The binder covered a largely helical surface of a DUF2188 domain-containing protein from an unclassified Devosia. Alanine, valine and leucine side chains formed the middle of this patch, with charged residues and loops around them. The binder was a 66-residue helical minibinder. All structures and effects on binding described here were computed, and none has been tested by experiment.

Target sequence: MTIYRLIPSAPPEDAGWQLALNHGEVVVRAHSTGEARAVAALEEASIRAHGVPPTTTQVVASAFRNEKLYTVKQDDSGAFDDAGPVRVLRGEFLFPVGYEGLKID

Starting binder sequence: SLYSMSLEELFDYAMSLADELGMPDIKEYLKSPEAVAERVGSVEVAKEILIMFIESEKEAIEERNN

Here is the predicted structure of the unmutated complex.
Amino acid sequence: MTIYRLIPSAPPEDAGWQLALNHGEVVVRAHSTGEARAVAALEEASIRAHGVPPTTTQVVASAFRNEKLYTVKQDDSGAFDDAGPVRVLRGEFLFPVGYEGLKID
Amino acid sequence: SLYSMSLEELFDYAMSLADELGMPDIKEYLKSPEAVAERVGSVEVAKEILIMFIESEKEAIEERNN
């Protein structure tokens, strides 16, 4: 397994942030960069589904799928255990306006 | 296109790509098409996530083959 760091790489004023939430840096244990992005997006959607009744928006606009908004890099620091299941290891996931985020540690 | 596929078809396709790439833990993480949809609260959102995974891993396979 590999440790991936998902890093918001677009500037704060990028128009893409009007359509997707910037959750800051997220750390995922995964087999590949594509898996890391999908796992982060799934966790984002799961947190949203449990926090807020559905609105008119049916499709999740995830910044993690957009390479212009998020860059994925391997974390070679050794700070995270690469043994274990696929999951988000660290991240603070924001909800839409008026809701608290969820911190994973 | 992937957007015309059912949730079950997308899940099965994603699992076949995971097997080809040697990603055994992703199946345990996702469990089933129904579990993904329940976890994210919408079949449409579940399909979008699976399509995202499929598109990314198809590129990885193509790079390996070339």

At the start, the binder's fourth helix laid I49, M52 and F53 across target A38, A41, L42 and their neighbors. Binder Y29, R39 and V40, from the second and third helices, also converged on target L42. Binder R39 and E48 formed salt bridges with target E43 and R65, respectively. Each trial mutated the incumbent, meaning the best binder so far, and was compared with it.

## Trial 1: G41D+E44M

Binder G41, in the loop before the fourth helix, only grazed target A49, and binder E44, in that helix, had no consistent contact. The variant ranked far lower, and the starting design stayed. It could not be placed reliably on the target. Glycine permits backbone turns that other residues resist, so aspartate may have strained the loop, but the two mutations were not separated.

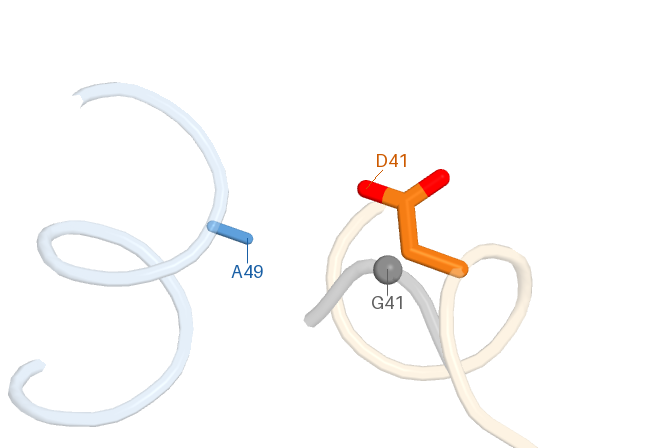
G41D is overlaid on the incumbent's pose near target A49, with the old residue in gray, the new one in orange and target residues in blue. In every panel, a dashed line is a polar contact in that particular model; only those that persist from model to model count as bonds in the text.

## Trial 2: F53I

Binder F53, in the fourth helix, rested against target E35 and A38. With isoleucine there, the design was predicted to bind more tightly and became the incumbent. I53 only brushed target A38, and binder E57 lost its hydrogen bonds to target S32 and the E35 backbone. However, binder V45 gained contacts with target P54, T56 and V59. The smaller side chain may have let the helix settle differently, improving the fit at its other end.

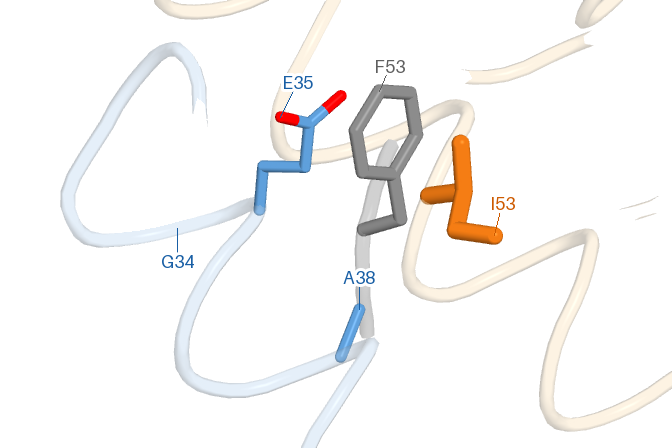
F53I is shown with target G34, E35 and A38.

## Trial 3: M23D+A60R

Binder M23, in a loop, lay against target H31, while binder A60, late in the fourth helix, made no lasting contact. Computed binding went up, and both mutations were carried forward. D23 still touched target H31, and R60 reached target H31 and S32, although binder I49 lost contact with target V59. Arginine's length plausibly extended the interface along this polar edge, but its share of the gain was not isolated.

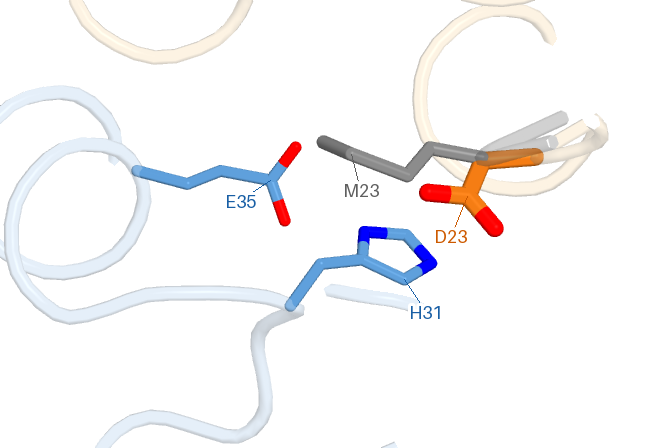
M23D is shown with target H31 and E35.

## Trial 4: I49N+R60F

Both positions lay in the binder's fourth helix, I49 against target A41 and L42, and R60 against target H31 and S32. This pair was predicted to bind far more weakly and was discarded. No dependable bound arrangement emerged. Asparagine would put a polar amide among nonpolar side chains, and phenylalanine would replace a flexible, charged group at a polar edge. Either could have caused the loss.

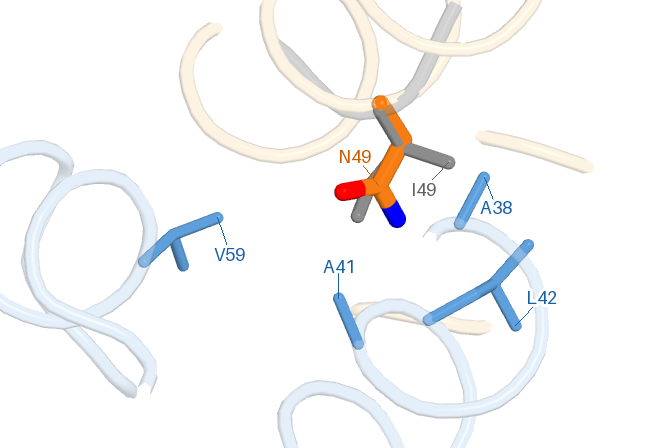
I49N is overlaid on the incumbent's pose, with target A38, A41, L42 and V59.

## Trial 5: E44D

Binder E44, near the start of the fourth helix, now touched target T56. Shortening it to aspartate left computed binding essentially unchanged, so the incumbent stood. D44 kept both the negative charge and the contact with target T56, which suggested that the exact reach of this side chain mattered little.

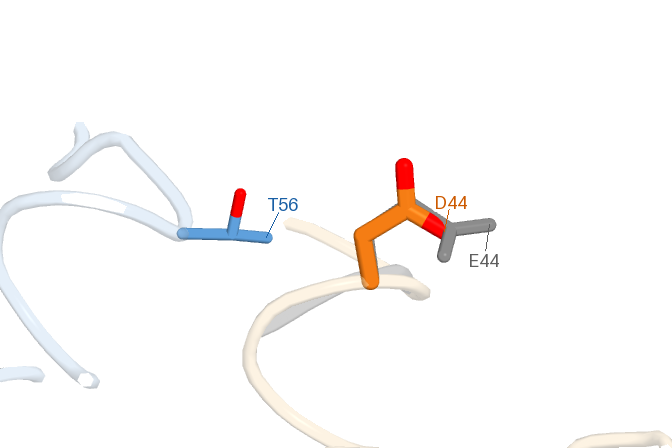
E44D is shown beside target T56.

## Trial 6: E48F+I53V

In the fourth helix, binder E48 met target T56 and V60, and binder I53 lightly touched target A38. The variant ranked about level with the incumbent and was not kept. F48 lay against target V59, V60 and R65, while V53 still only skimmed target A38. Binder D25 gained a hydrogen bond to target H31, but binder V45 and M52 lost contact with target T56 and R37, respectively. The aromatic ring found nonpolar partners, though gains and losses may have canceled.

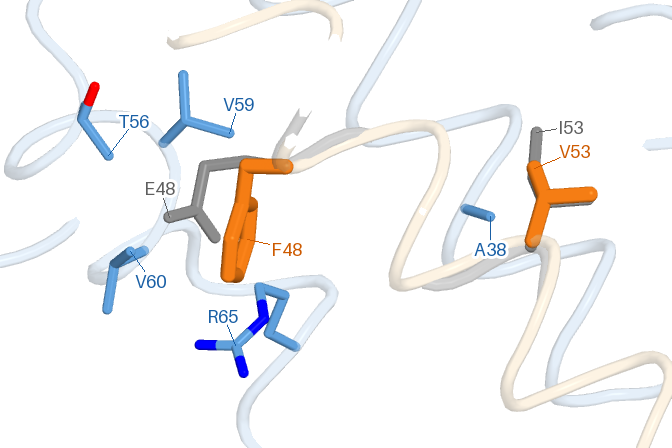
E48F and I53V are shown with target A38, T56, V59, V60 and R65.

## Trial 7: V40D

Binder V40, in the third helix, sat against target L42 and A45. Computed binding fell sharply with aspartate, and the incumbent remained. The variant had no trustworthy position on the target. Because this mutation came alone, the loss could be assigned to it. The likely reason was the cost of pulling a carboxylate out of water and placing it against side chains that offer neither a countercharge nor a hydrogen bond.

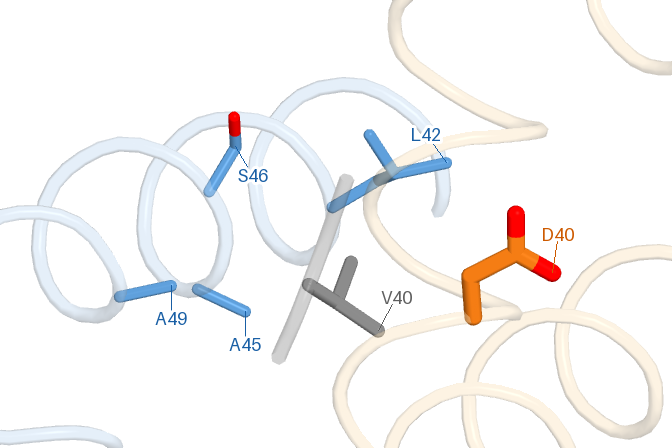
V40D is overlaid on the incumbent's pose, with target L42, A45, S46 and A49.

## Trial 8: D23N

Binder D23 lay against target H31 from its loop. The asparagine variant was predicted to bind about as tightly and was set aside. N23 preserved that contact with a neutral side chain of similar shape, so the negative charge appeared unnecessary.

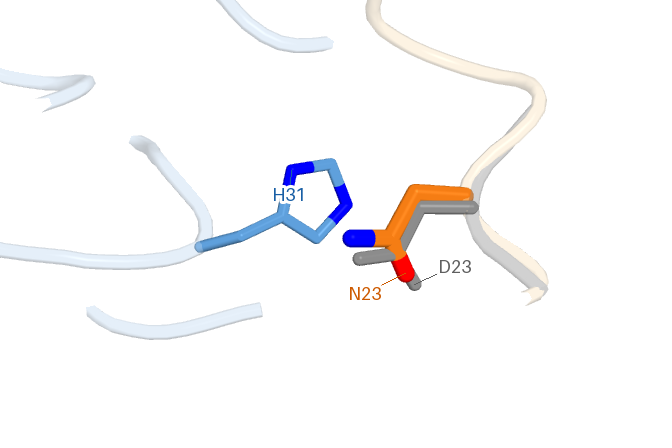
D23N is shown beside target H31.

## Trial 9: D23S+Y29F

Binder D23 touched target H31. Binder Y29, in the second helix, lay against target V39, L42, V86 and R87 and hydrogen-bonded to target E43. The ranking hardly moved, and neither mutation was adopted. S23 still met target H31. F29 retained target V39, L42 and V86, but lost the R87 contact and, lacking a hydroxyl, the bond to E43. The ring's nonpolar contacts probably mattered more than that bond, unless the serine masked a loss.

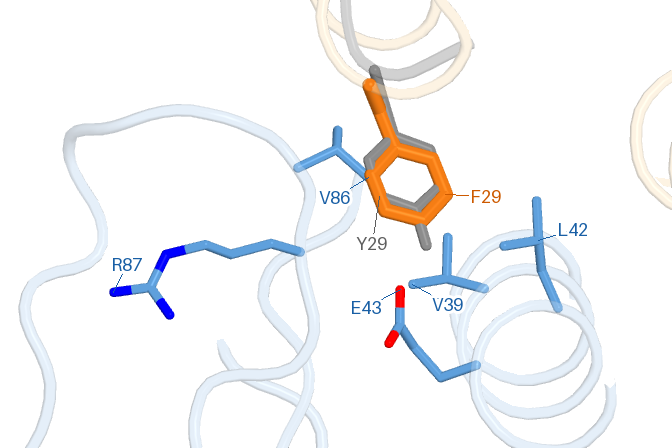
Y29F is shown with target V39, L42, E43, V86 and R87.

## Trial 10: E44N

Binder E44 rested on target T56 in the incumbent. Asparagine made no appreciable difference to computed binding, and glutamate stayed. N44 made only a glancing contact with target T56. Together with E44D, this suggested a peripheral position where neither length nor charge contributed much.

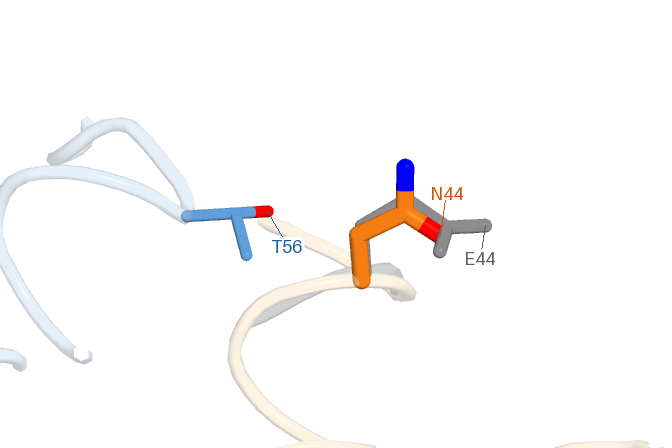
E44N is shown beside target T56.

## Trial 11: I53F+S56A

Binder I53 just reached target A38, and binder S56, a turn further along the fourth helix, sat against target G34. The pair was predicted to bind more tightly and became the new incumbent. The restored F53 covered target E35, A38 and V39, A56 met target G34 and E35, and binder R60 gained a salt bridge to target E35.

Alanine favors helices and suits a close approach to glycine, which may have helped seat the larger ring. Since removing phenylalanine had helped in trial 2, its value probably depended on its surroundings, which now included D23, A56 and R60. Neither mutation could be credited alone.

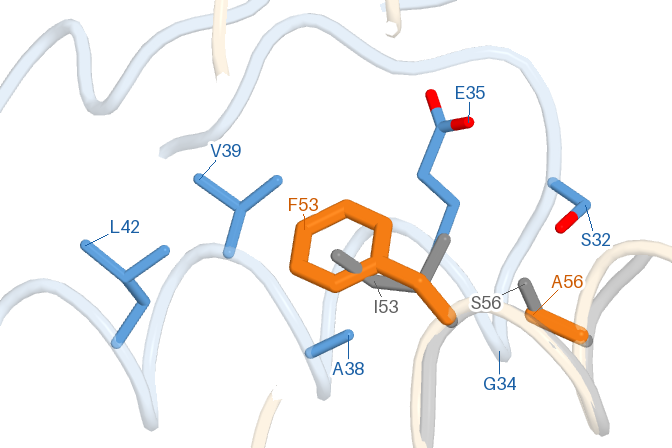
S56A and I53F are shown with target S32, G34, E35, A38, V39 and L42.

## Trial 12: G22D+R64A

Neither binder G22, in a loop, nor binder R64, near the end of the fourth helix, touched the target consistently. The variant ranked about the same, leaving the incumbent in place. The new residues also stayed clear of the target. Binder D25 gained a hydrogen bond to target H31 while binder D23 stopped resting on it, apparently an even exchange.

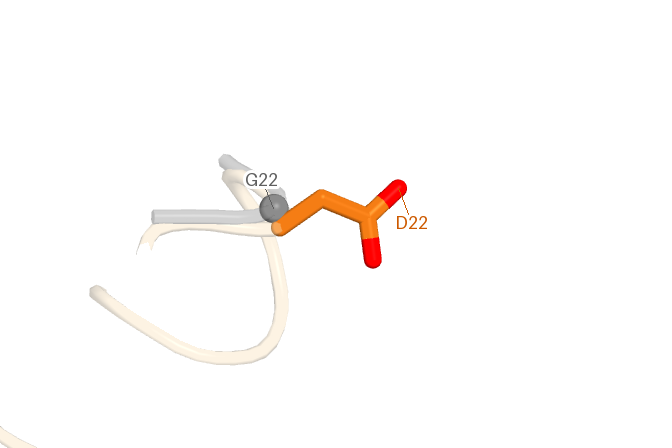
G22D is shown, with no target residue near enough to draw.

## Trial 13: D19R

Binder D19, in the first helix, had no regular partner on the target. Reversing its charge left computed binding much as before, and the mutation was dropped. R19 found no partner either. Elsewhere, binder D23 and Y29 lost their hydrogen bonds to target H31 and E43, and binder R60 lost its salt bridge to target E35. These exposed polar links may have contributed little individually.

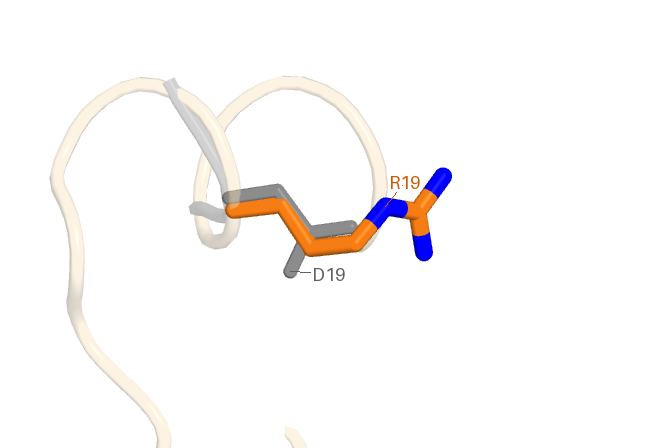
D19R is shown, with no target residue within drawing range.

## Trial 14: I26V

Binder I26, in the second helix, leaned on target E35. With valine, the design was predicted to bind about equally well, and isoleucine was retained. One carbon shorter, V26 only grazed target E35. The hydrogen bond from binder Y29 to target E43 and the bridge from binder R60 to target E35 also disappeared. Snug contact at position 26 thus seemed dispensable.

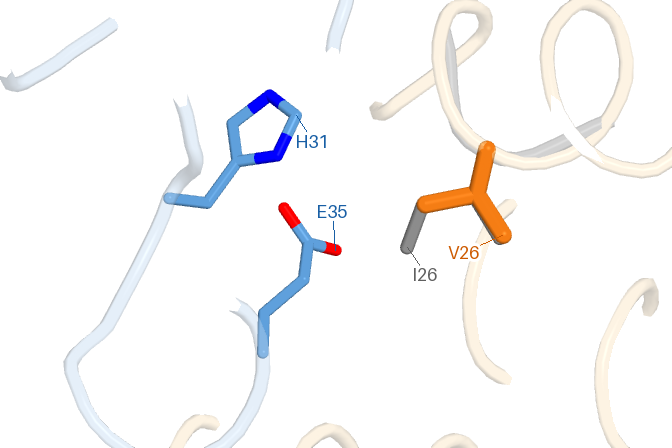
I26V is shown with target H31 and E35.

## Trial 15: S4G+D12N

Binder S4, in the N-terminal loop, and binder D12, in the first helix, both lacked steady contact with the target. Computed binding stayed roughly level, and the incumbent held. G4 and N12 were likewise out of contact, which probably explained their lack of effect.

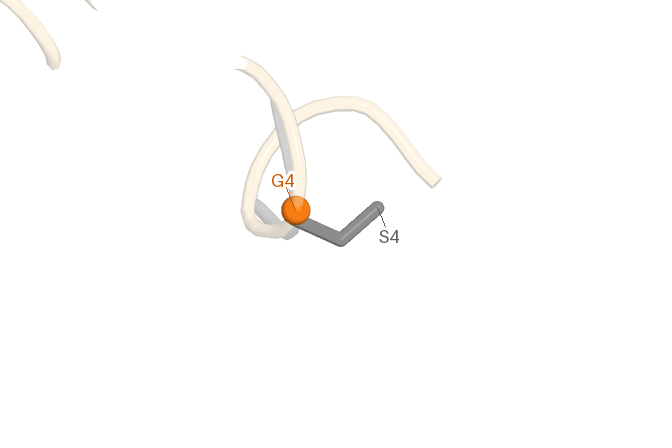
S4G is shown, with no target residue close by.

## Trial 16: G22D+I26V

Binder G22 made no consistent contact from its loop, while binder I26 lay against target E35. Combined, these mutations ranked alongside the incumbent and were not kept. D22 stayed off the target, and V26 only brushed target E35. As in trial 12, binder D25 gained a hydrogen bond to target H31 as binder D23 lost its hold there. Two previously tolerated changes apparently added nothing together.

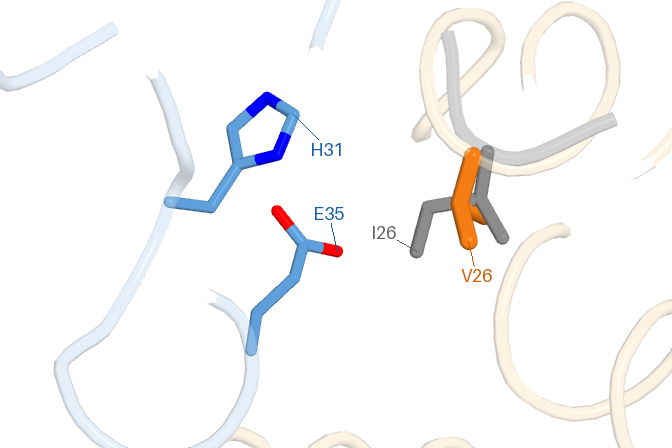
I26V is shown near target H31 and E35.

## What the predictions favor

The best design came from trial 11 and ranked far higher than the start, with a confidently modeled interface. It carried M23D, S56A and A60R, with F53 restored.

Final binder sequence: SLYSMSLEELFDYAMSLADELGDPDIKEYLKSPEAVAERVGSVEVAKEILIMFIEAEKERIEERNN

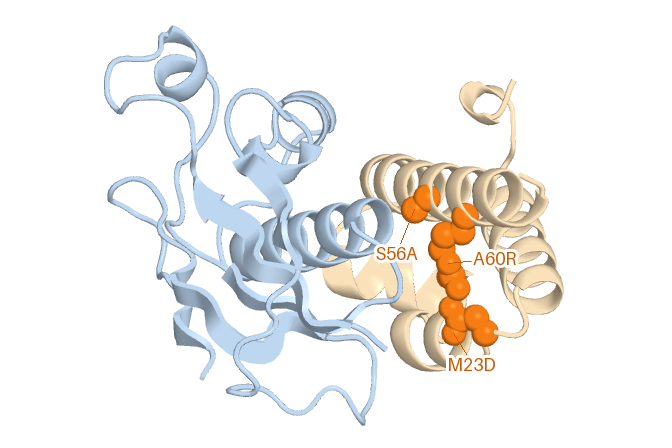
The final complex is shown with the target in pale blue, the binder in pale orange and side chains that differ from the start as orange spheres.

The predictions favored nonpolar coverage of target A38, V39, A41, L42 and A45. Binder V40 and I49 supplied aliphatic side chains, and Y29 an aromatic ring. Binder M52 lay across target R37, A38, A41 and R65, and binder V45 met target P54, T56 and V59, although neither was mutated. Position 53 suited a hydrophobic residue whose best size appeared to depend on context. The best combination paired F53 with a small alanine at 56, facing target G34, and a long arginine at 60, reaching target H31, S32 and E35.

The rim was more forgiving. Binder positions 23 and 44 accepted several polar residues, and 26 accepted valine. Binder R39 and E48 bridged to target E43 and R65 in the final model, but R39 was never varied, and a variant carrying F48 ranked about the same as its incumbent. Changes at binder positions 4, 12, 19, 22 and 64 brought no predicted benefit.

The clearest thing to avoid was a negative charge at binder position 40, against the target's nonpolar center. The paired trials also argued for caution in making position 49 polar, putting an aromatic ring at 60, or replacing G41 and E44 together with aspartate and methionine.